Engineer: The target is a DUF4325 domain-containing protein from Enterobacterales, possibly just one domain of it. Its sequence is: MSNVNIKLPRGDLASRRLAIPRRYQIEEAINGSNTVFLDLSEVESISESYADELFGVLTVKYGHEAVLQKVKISGAPKSVVKNIAIVIQRRKNEMLKKSVSVGSSFSYLATC

The binder is a nanobody, numbered sequentially rather than by an antibody scheme, and it starts as: QVQLVESGGGSVQPGESLRLSCQASGRSFSDLSMAWYRQAPGKQRELVARILPIGLQYYGDSAWGRFTISRDNTRNTVYLQMTSLNVEDTAVYYCNGIDGRDFGDENARHYWGRGTQVTVSS

The predicted pose of the binder on its target:
């Protein structure tokens, strides 16, 4: 069990496409049972689309509890932290809505 | 309208652990962004850790890897678990709260506790 440090790029993080490689880095660390420390000290802003790809998709894949337990951040401006929190909250709410619906029916996800 | 009361401070030896607690009263605790700050003699107050209403954890450089912030919304309490303490951690530790809707707003109102002393000495 170890800590994995990942530094996000300098400046304005806007493109969802550019977030994908970073999300894979985080996933690999989580799957290796590591705590991930994200250094956002050079980040000036983050778009909702970049934040959703990086944190929102993880929330859908692993659940909000696992993401919040294993991924910790530092160095970010308050506006960046706020945008990250918004996307995590949104995805958490979507999953809670789905779990209420699924409580009365099968899961059909086995074929993928 | 929010009152914050810290507890759990005290004197310990280097390498030991200590857990701070902060009890909130007043407005809905679950909507607050909660934090721990500290101020050592002759230094500026610095952020130790913050936990947002959703549970996202944010750490300052001094706490990185050694301290863990957590919250219990049913008990209106935020905690700071400190491990591997050293002399440089000696400070007054302050509980802080901000309405989560105002987080990131430069004019947001901060609520502060009176602080609890942590002393690390051999």
């Amino acid at each position: 069990m170890s800590n994995v440090n990942i530094k996000l790029p300098r400046g304005d993080l806007a493109s969802r496409r550019l977030a994908i490689p970073r999300r894979y880095q985080i996933e690999e660390a989580i799957n290796g049972s590591n705590t991930v420390f994200l250094d956002l000290s050079e980040v000036e802003s983050i778009s909702e689309s970049y934040a959703d790809e990086l944190f929102g998709v993880l929330t859908v894949k692993y659940g909000h509890e696992a993401v919040l337990q294993k991924v910790k951040i530092s160095g970010a401006p308050k506006s960046v932290v706020k945008n990250i929190a918004i996307v995590i909250q949104r995805r958490k709410n979507e999953m809670l809505k789905k779990s209420v619906s699924v409580g009365s029916s099968f899961s059909y996800l086995a074929t993928c | 309208q929010v009152q914050l009361v810290e507890s759990g401070g005290g004197s310990v030896q280097p390498g030991e652990s200590l857990r701070l607690s902060c009890q909130a009263s007043g407005r809905s605790f679950s909507d607050l962004s909660m934090a721990w700050y500290r101020q050592a003699p002759g230094k500026q107050r610095e952020l130790v850790a913050r936990i947002l209403p959703i549970g996202l954890q944010y750490y300052g450089d001094s706490a990185w890897g050694r301290f863990t912030i957590s919250r219990d919304n049913t008990r209106n309490t935020v905690y700071l678990q400190m491990t591997s303490l050293n002399v440089e951690d000696t400070a007054v530790y302050y509980c802080n709260g901000i309405d989560g809707r105002d987080f990131g707003d430069e004019n947001a109102r901060h609520y502060w506790g009176r602080g609890t002393q942590v002393t690390v000495s051999s």

Where is the site?

Analyst: It spans target helix residues, including L68 and several from K78 to Q89, and strand residues, including F37, K72, I73 and S74, with G75 in a loop. All structures and outcomes here are model predictions, untested by experiment.

Engineer: The first step is G to F at position 104, in the binder's CDR3. The glycine only grazes target K78. How is predicted binding affected?

Analyst: Positively, and F104 enters the working design. The ring lies against target V81 and K82, while binder L52 and F103 lose touch with V81. Covering nonpolar surface may help, though the gain is partly a trade of contacts.

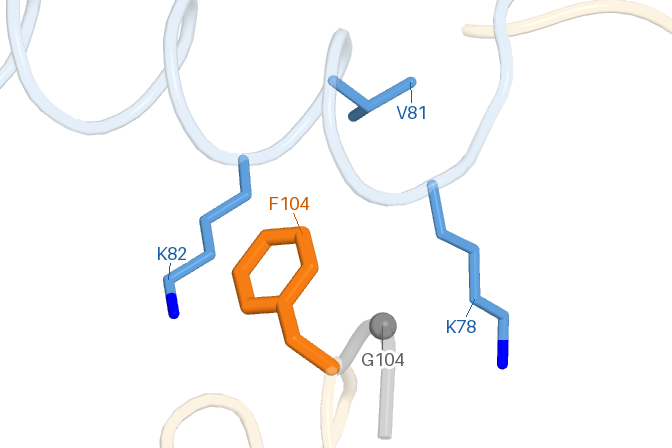
G to F at position 104 beside target K78, V81 and K82, with the old side chain gray, the new one orange and target residues blue. Here and below, any dashes link polar atoms that lie close in one sampled model; a bond that most other predictions lack is treated as absent in the text.

Engineer: Next door is F to Y at position 103, where the ring rests on target K78. Is the binder predicted to bind better?

Analyst: No, about the same, so F103 stays. Tyrosine rests on K78 too, and its hydroxyl seems to add little.

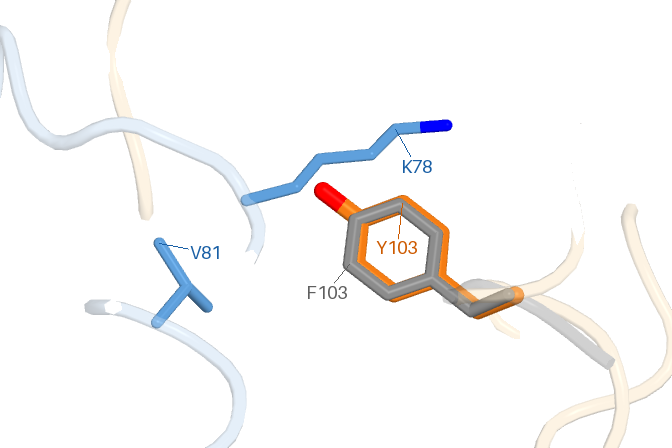
F to Y at position 103, with target K78 and V81.

Engineer: Now Y to T at position 59, in CDR2, together with F to Y at position 103. Y59 leans on target K72 and makes a backbone hydrogen bond with I73, while F103 touches K78. Which way does predicted affinity shift?

Analyst: Downward, so neither is kept. T59 holds the backbone bond but loses the K72 packing. New hydrogen bonds, from binder Q57 to K72 and from the Y103 backbone to K78, don't compensate. Since Y103 alone is neutral, suspicion falls on T59.

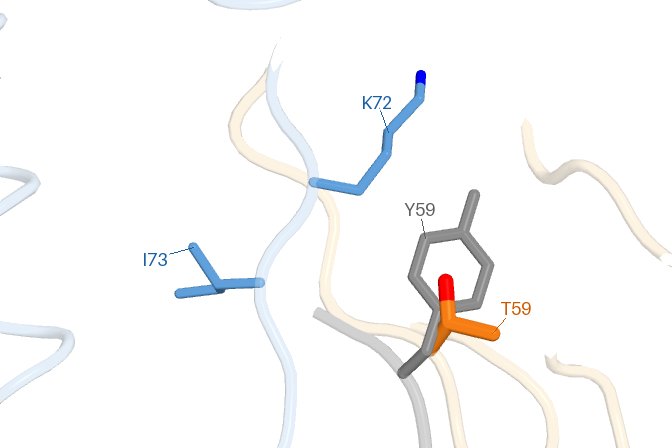
Y to T at position 59, with target K72 and I73.

Engineer: Then Q to E at position 57, with I to V at position 98. Q57, in CDR2, touches target K72 and pairs with the I73 backbone. I98, in CDR3, has no stable target contact. Is this an improvement on the working design?

Analyst: Yes, a predicted improvement, and both are carried forward. E57 keeps those contacts and adds a salt bridge to K72, while V98 stays off the target. Charge pairing is a plausible reason, but the two arrive together, so neither can take the credit.

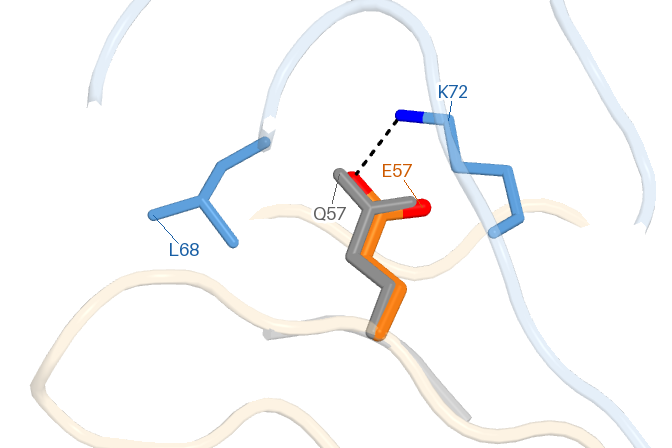
Q to E at position 57, with target L68 and K72.

Engineer: Evaluate L to G at position 56, where the CDR2 leucine nestles against target L68, I73 and I84. Better binder, worse or equivalent?

Analyst: A far worse binder in the prediction, so L56 stays. The model finds no reliable placement for the variant. Leucine probably plugs a hydrophobic patch between helices and strand that glycine cannot fill.

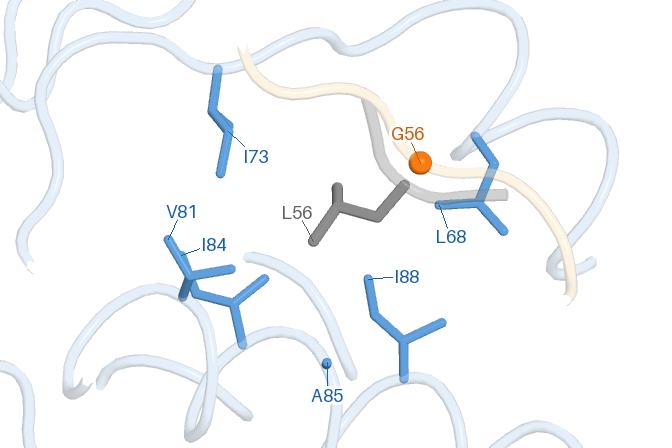
L to G at position 56, overlaid on the earlier pose, with target L68, I73, V81, I84, A85 and I88.

Engineer: What does Y to T at position 59, on its own, do to predicted binding? Y59 still contacts target K72 and the I73 backbone.

Analyst: It harms it greatly, and Y59 stays. The backbone bond survives, but the K72 packing goes. Threonine is probably too short to lie along the lysine's carbon chain as an aromatic ring can.

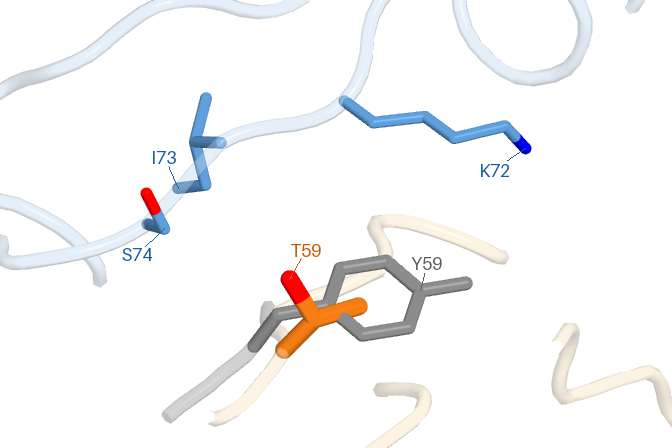
Y to T at position 59, with target K72, I73 and S74.

Engineer: N to D at position 107 changes a CDR3 residue with no lasting target contact. Does the model expect better binding?

Analyst: No, about the same, and N107 remains. Aspartate makes no consistent contact either, so its charge apparently has no partner.

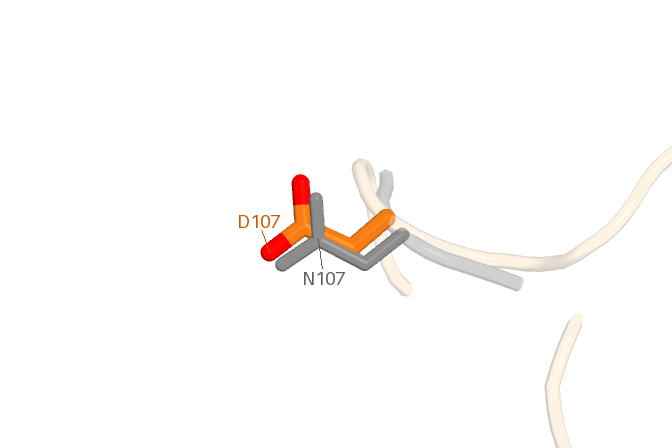
N to D at position 107, with no target residue near enough to draw.

Engineer: Take E to W at position 57. The glutamate packs and forms a salt bridge with target K72, and bonds to the I73 backbone. Where does predicted affinity go?

Analyst: Sharply down, with no dependable arrangement of the complex, so E57 stays. The salt bridge becomes impossible, but glutamine manages without one, so tryptophan's bulk is probably part of the trouble.

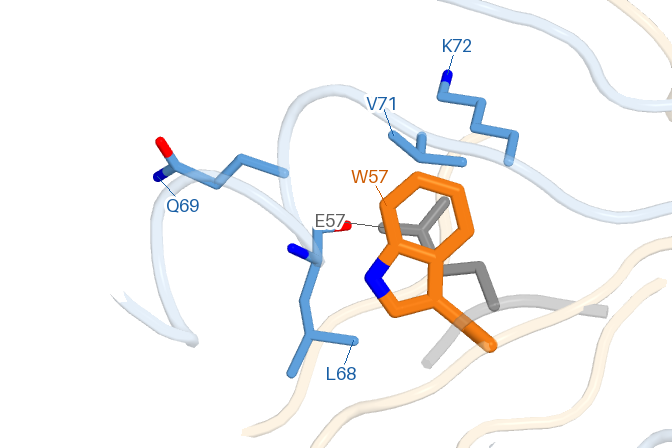
E to W at position 57, with target L68, Q69, V71 and K72.

Engineer: Next is Y to P at position 58. This CDR2 tyrosine covers target I73, S74, G75, A76 and V81, and hydrogen bonds to the A76 backbone. Does the variant improve on the working design?

Analyst: Yes, it is predicted to, and P58 is adopted. Proline touches only I73 and V81, but its neighbors adjust. Binder L56 reaches A85 and Y59 gains a backbone bond with G75, while E57 loses its backbone bond with I73 and framework W64 comes off I73. Proline may hold this stretch in a shape that suits the target's strand.

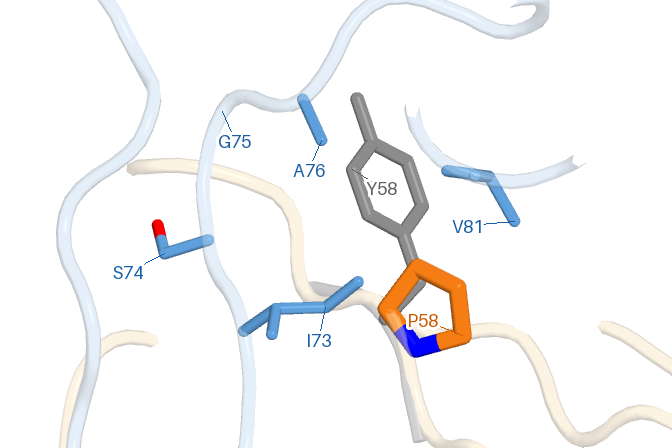
Y to P at position 58, with target I73, S74, G75, A76 and V81.

Engineer: Judge L to K at position 52, in CDR2, where leucine just brushes target V81 and A85. Better, worse or equivalent?

Analyst: Much worse by prediction, with no trustworthy binding position, so L52 is kept. Such light contacts don't explain so large a loss. Possibly a positive charge is unwelcome beside nonpolar surface and near target K78 and K82.

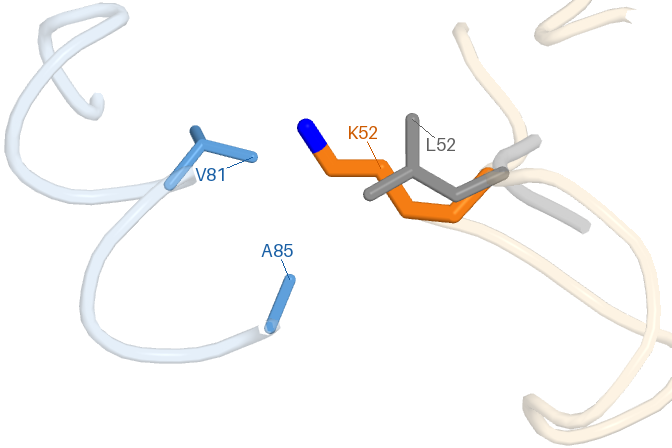
L to K at position 52, overlaid on the earlier pose, with target V81 and A85.

Engineer: How does G to R at position 55 affect modelled binding? This CDR2 glycine makes only faint contact with target L68.

Analyst: Very negatively, and G55 stays. The model cannot place the variant with confidence. There may be no room for a large side chain, or the loop may need backbone angles that glycine adopts most easily.

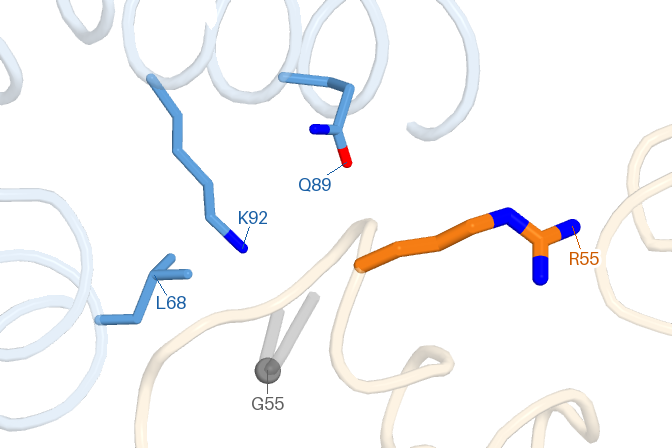
G to R at position 55, overlaid on the earlier pose, with target L68, Q89 and K92.

Engineer: Now F to I at position 104, where the ring sits on target V81 and K82. Is binding predicted to be better?

Analyst: No, about the same, so F104 remains. Isoleucine contacts K78 and K82, and binder F103 takes over V81. Binder I54 shifts from A85 to Q89, and binder R50 comes near the like-charged K78. The changes seem to even out.

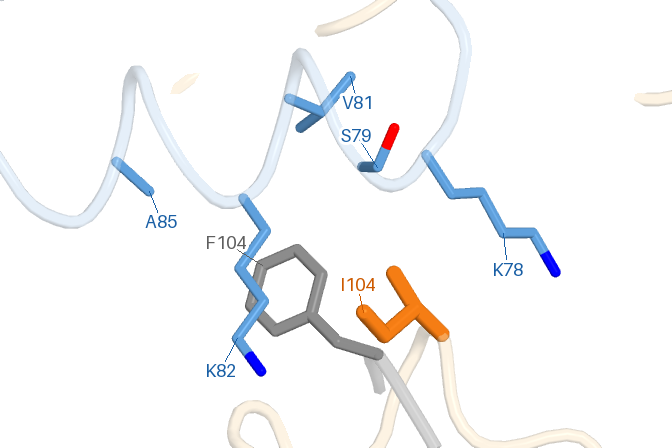
F to I at position 104, with target K78, S79, V81, K82 and A85.

Engineer: And F to G at position 104, removing the ring that meets V81 and K82? Which direction does affinity take?

Analyst: Neither; predicted affinity is about unchanged, and F104 stays. Glycine hardly reaches K78, but binder L52 and F103 cover V81, and I54 again trades A85 for Q89. So the ring's earlier advantage doesn't hold in this background, perhaps because the CDR2 replacements now steady the interface.

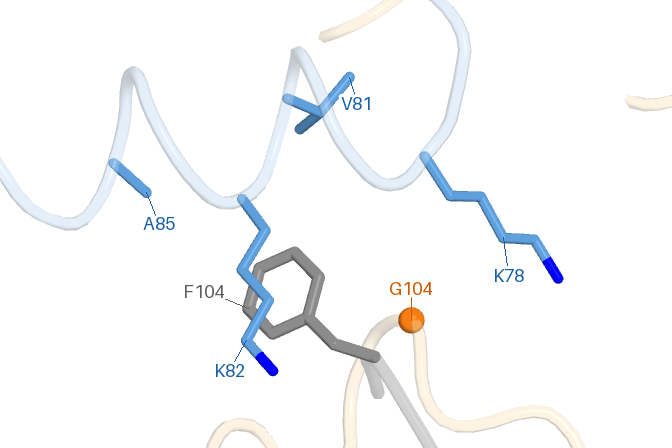
F to G at position 104, with target K78, V81, K82 and A85.

Engineer: Consider P to G at position 58, where proline rests on target I73 and V81. Is that an advance on the working design?

Analyst: No, a large predicted setback, so P58 stays. Glycine scarcely meets I73 and binder L56 loses A85, although E57 regains its backbone bond with I73. Tyrosine and proline both supply nonpolar contact and restrain the backbone more than glycine, and either property may matter.

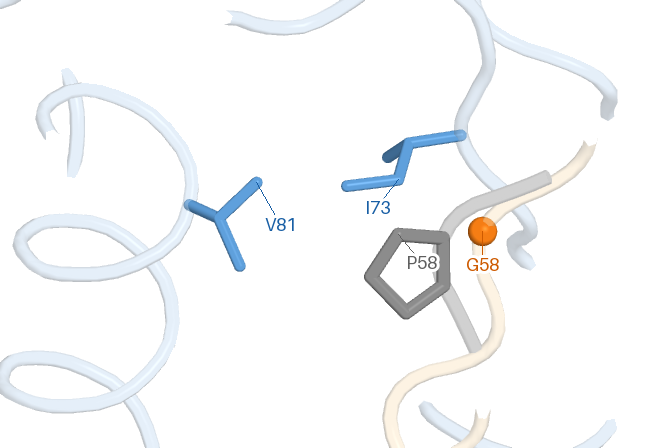
P to G at position 58, with target I73 and V81.

Engineer: Assess Y to V at position 59. The tyrosine lies on target K72, with backbone bonds to I73 and G75. Better binder, worse or equivalent?

Analyst: A worse binder, the model predicts, and Y59 is retained. Valine keeps the I73 bond and its backbone bonds to S74, while binder E57 pairs with I73 again. But the G75 bond and the K72 packing are lost. As with threonine, a short branched side chain seems a poor substitute for the ring.

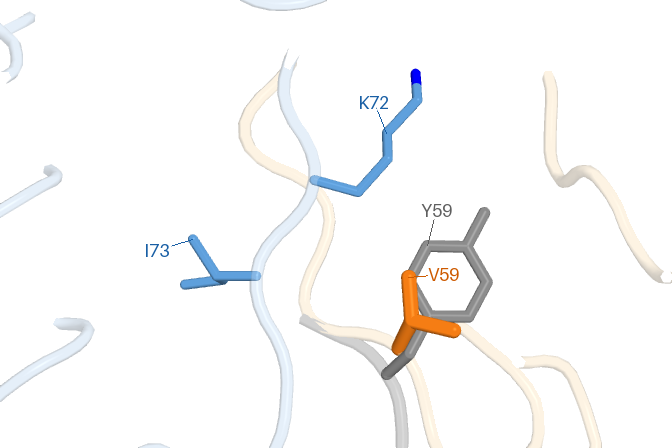
Y to V at position 59, with target K72 and I73.

Engineer: What about G to W at position 55 together with Y to V at position 59? G55 skims target L68, and Y59 meets K72 and the I73 and G75 backbone. How does predicted binding respond?

Analyst: Very negatively, and neither is kept. The binder adopts a different pose, with W55 on target K78 and V59 on A85 and Q89, away from the strand. V59 alone is already harmful, and bulk at 55 may add to that, though W55 is never tried alone.

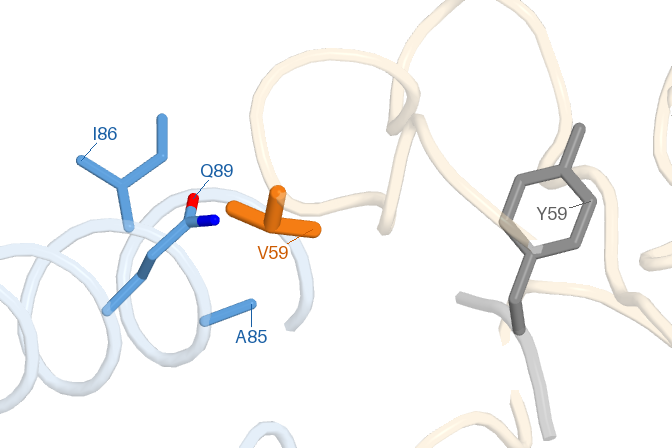
Y to V at position 59, with the old binder overlaid on the new pose and target A85, I86 and Q89 drawn.

Engineer: Which design is best overall?

Analyst: The one carrying E57, P58, V98 and F104. It is predicted to bind far better than the starting design, with a confidently modelled interface. Its sequence is: QVQLVESGGGSVQPGESLRLSCQASGRSFSDLSMAWYRQAPGKQRELVARILPIGLEPYGDSAWGRFTISRDNTRNTVYLQMTSLNVEDTAVYYCNGVDGRDFFDENARHYWGRGTQVTVSS

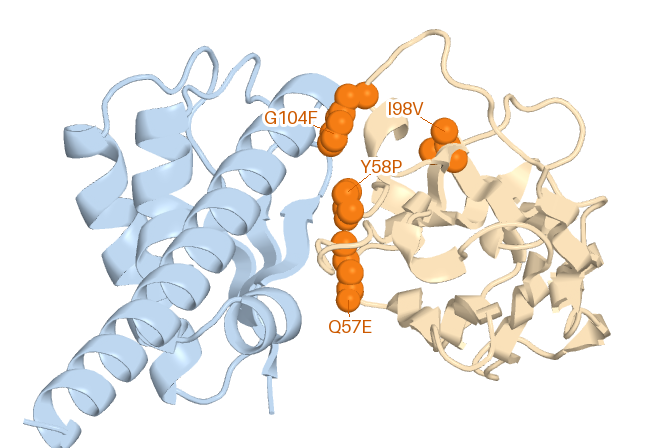
The whole final complex, with the target pale blue, the binder pale orange and side chains that differ from the start as orange spheres.

Engineer: So what does this target want from a binder?

Analyst: The predictions favor an interface carried by CDR2. They want a hydrophobic side chain such as leucine at 56, against target L68, I73, I84 and A85, and proline at 58, on I73 and V81. At 59 they favor tyrosine, lying on K72 with backbone bonds to I73 and G75. Glutamate at 57 pairs with K72, though its benefit is seen only alongside V98.

Binder I54 on target A85 and I88, and W64 on N5, F37 and S74, also contribute contacts but are never varied. CDR3 is more forgiving, accepting F or Y at 103, F, I or G at 104 in the final background, and N or D at 107.

The predictions argue against glycine at 56 or 58, short branched residues at 59, tryptophan at 57, lysine in place of L52, and large residues in place of G55.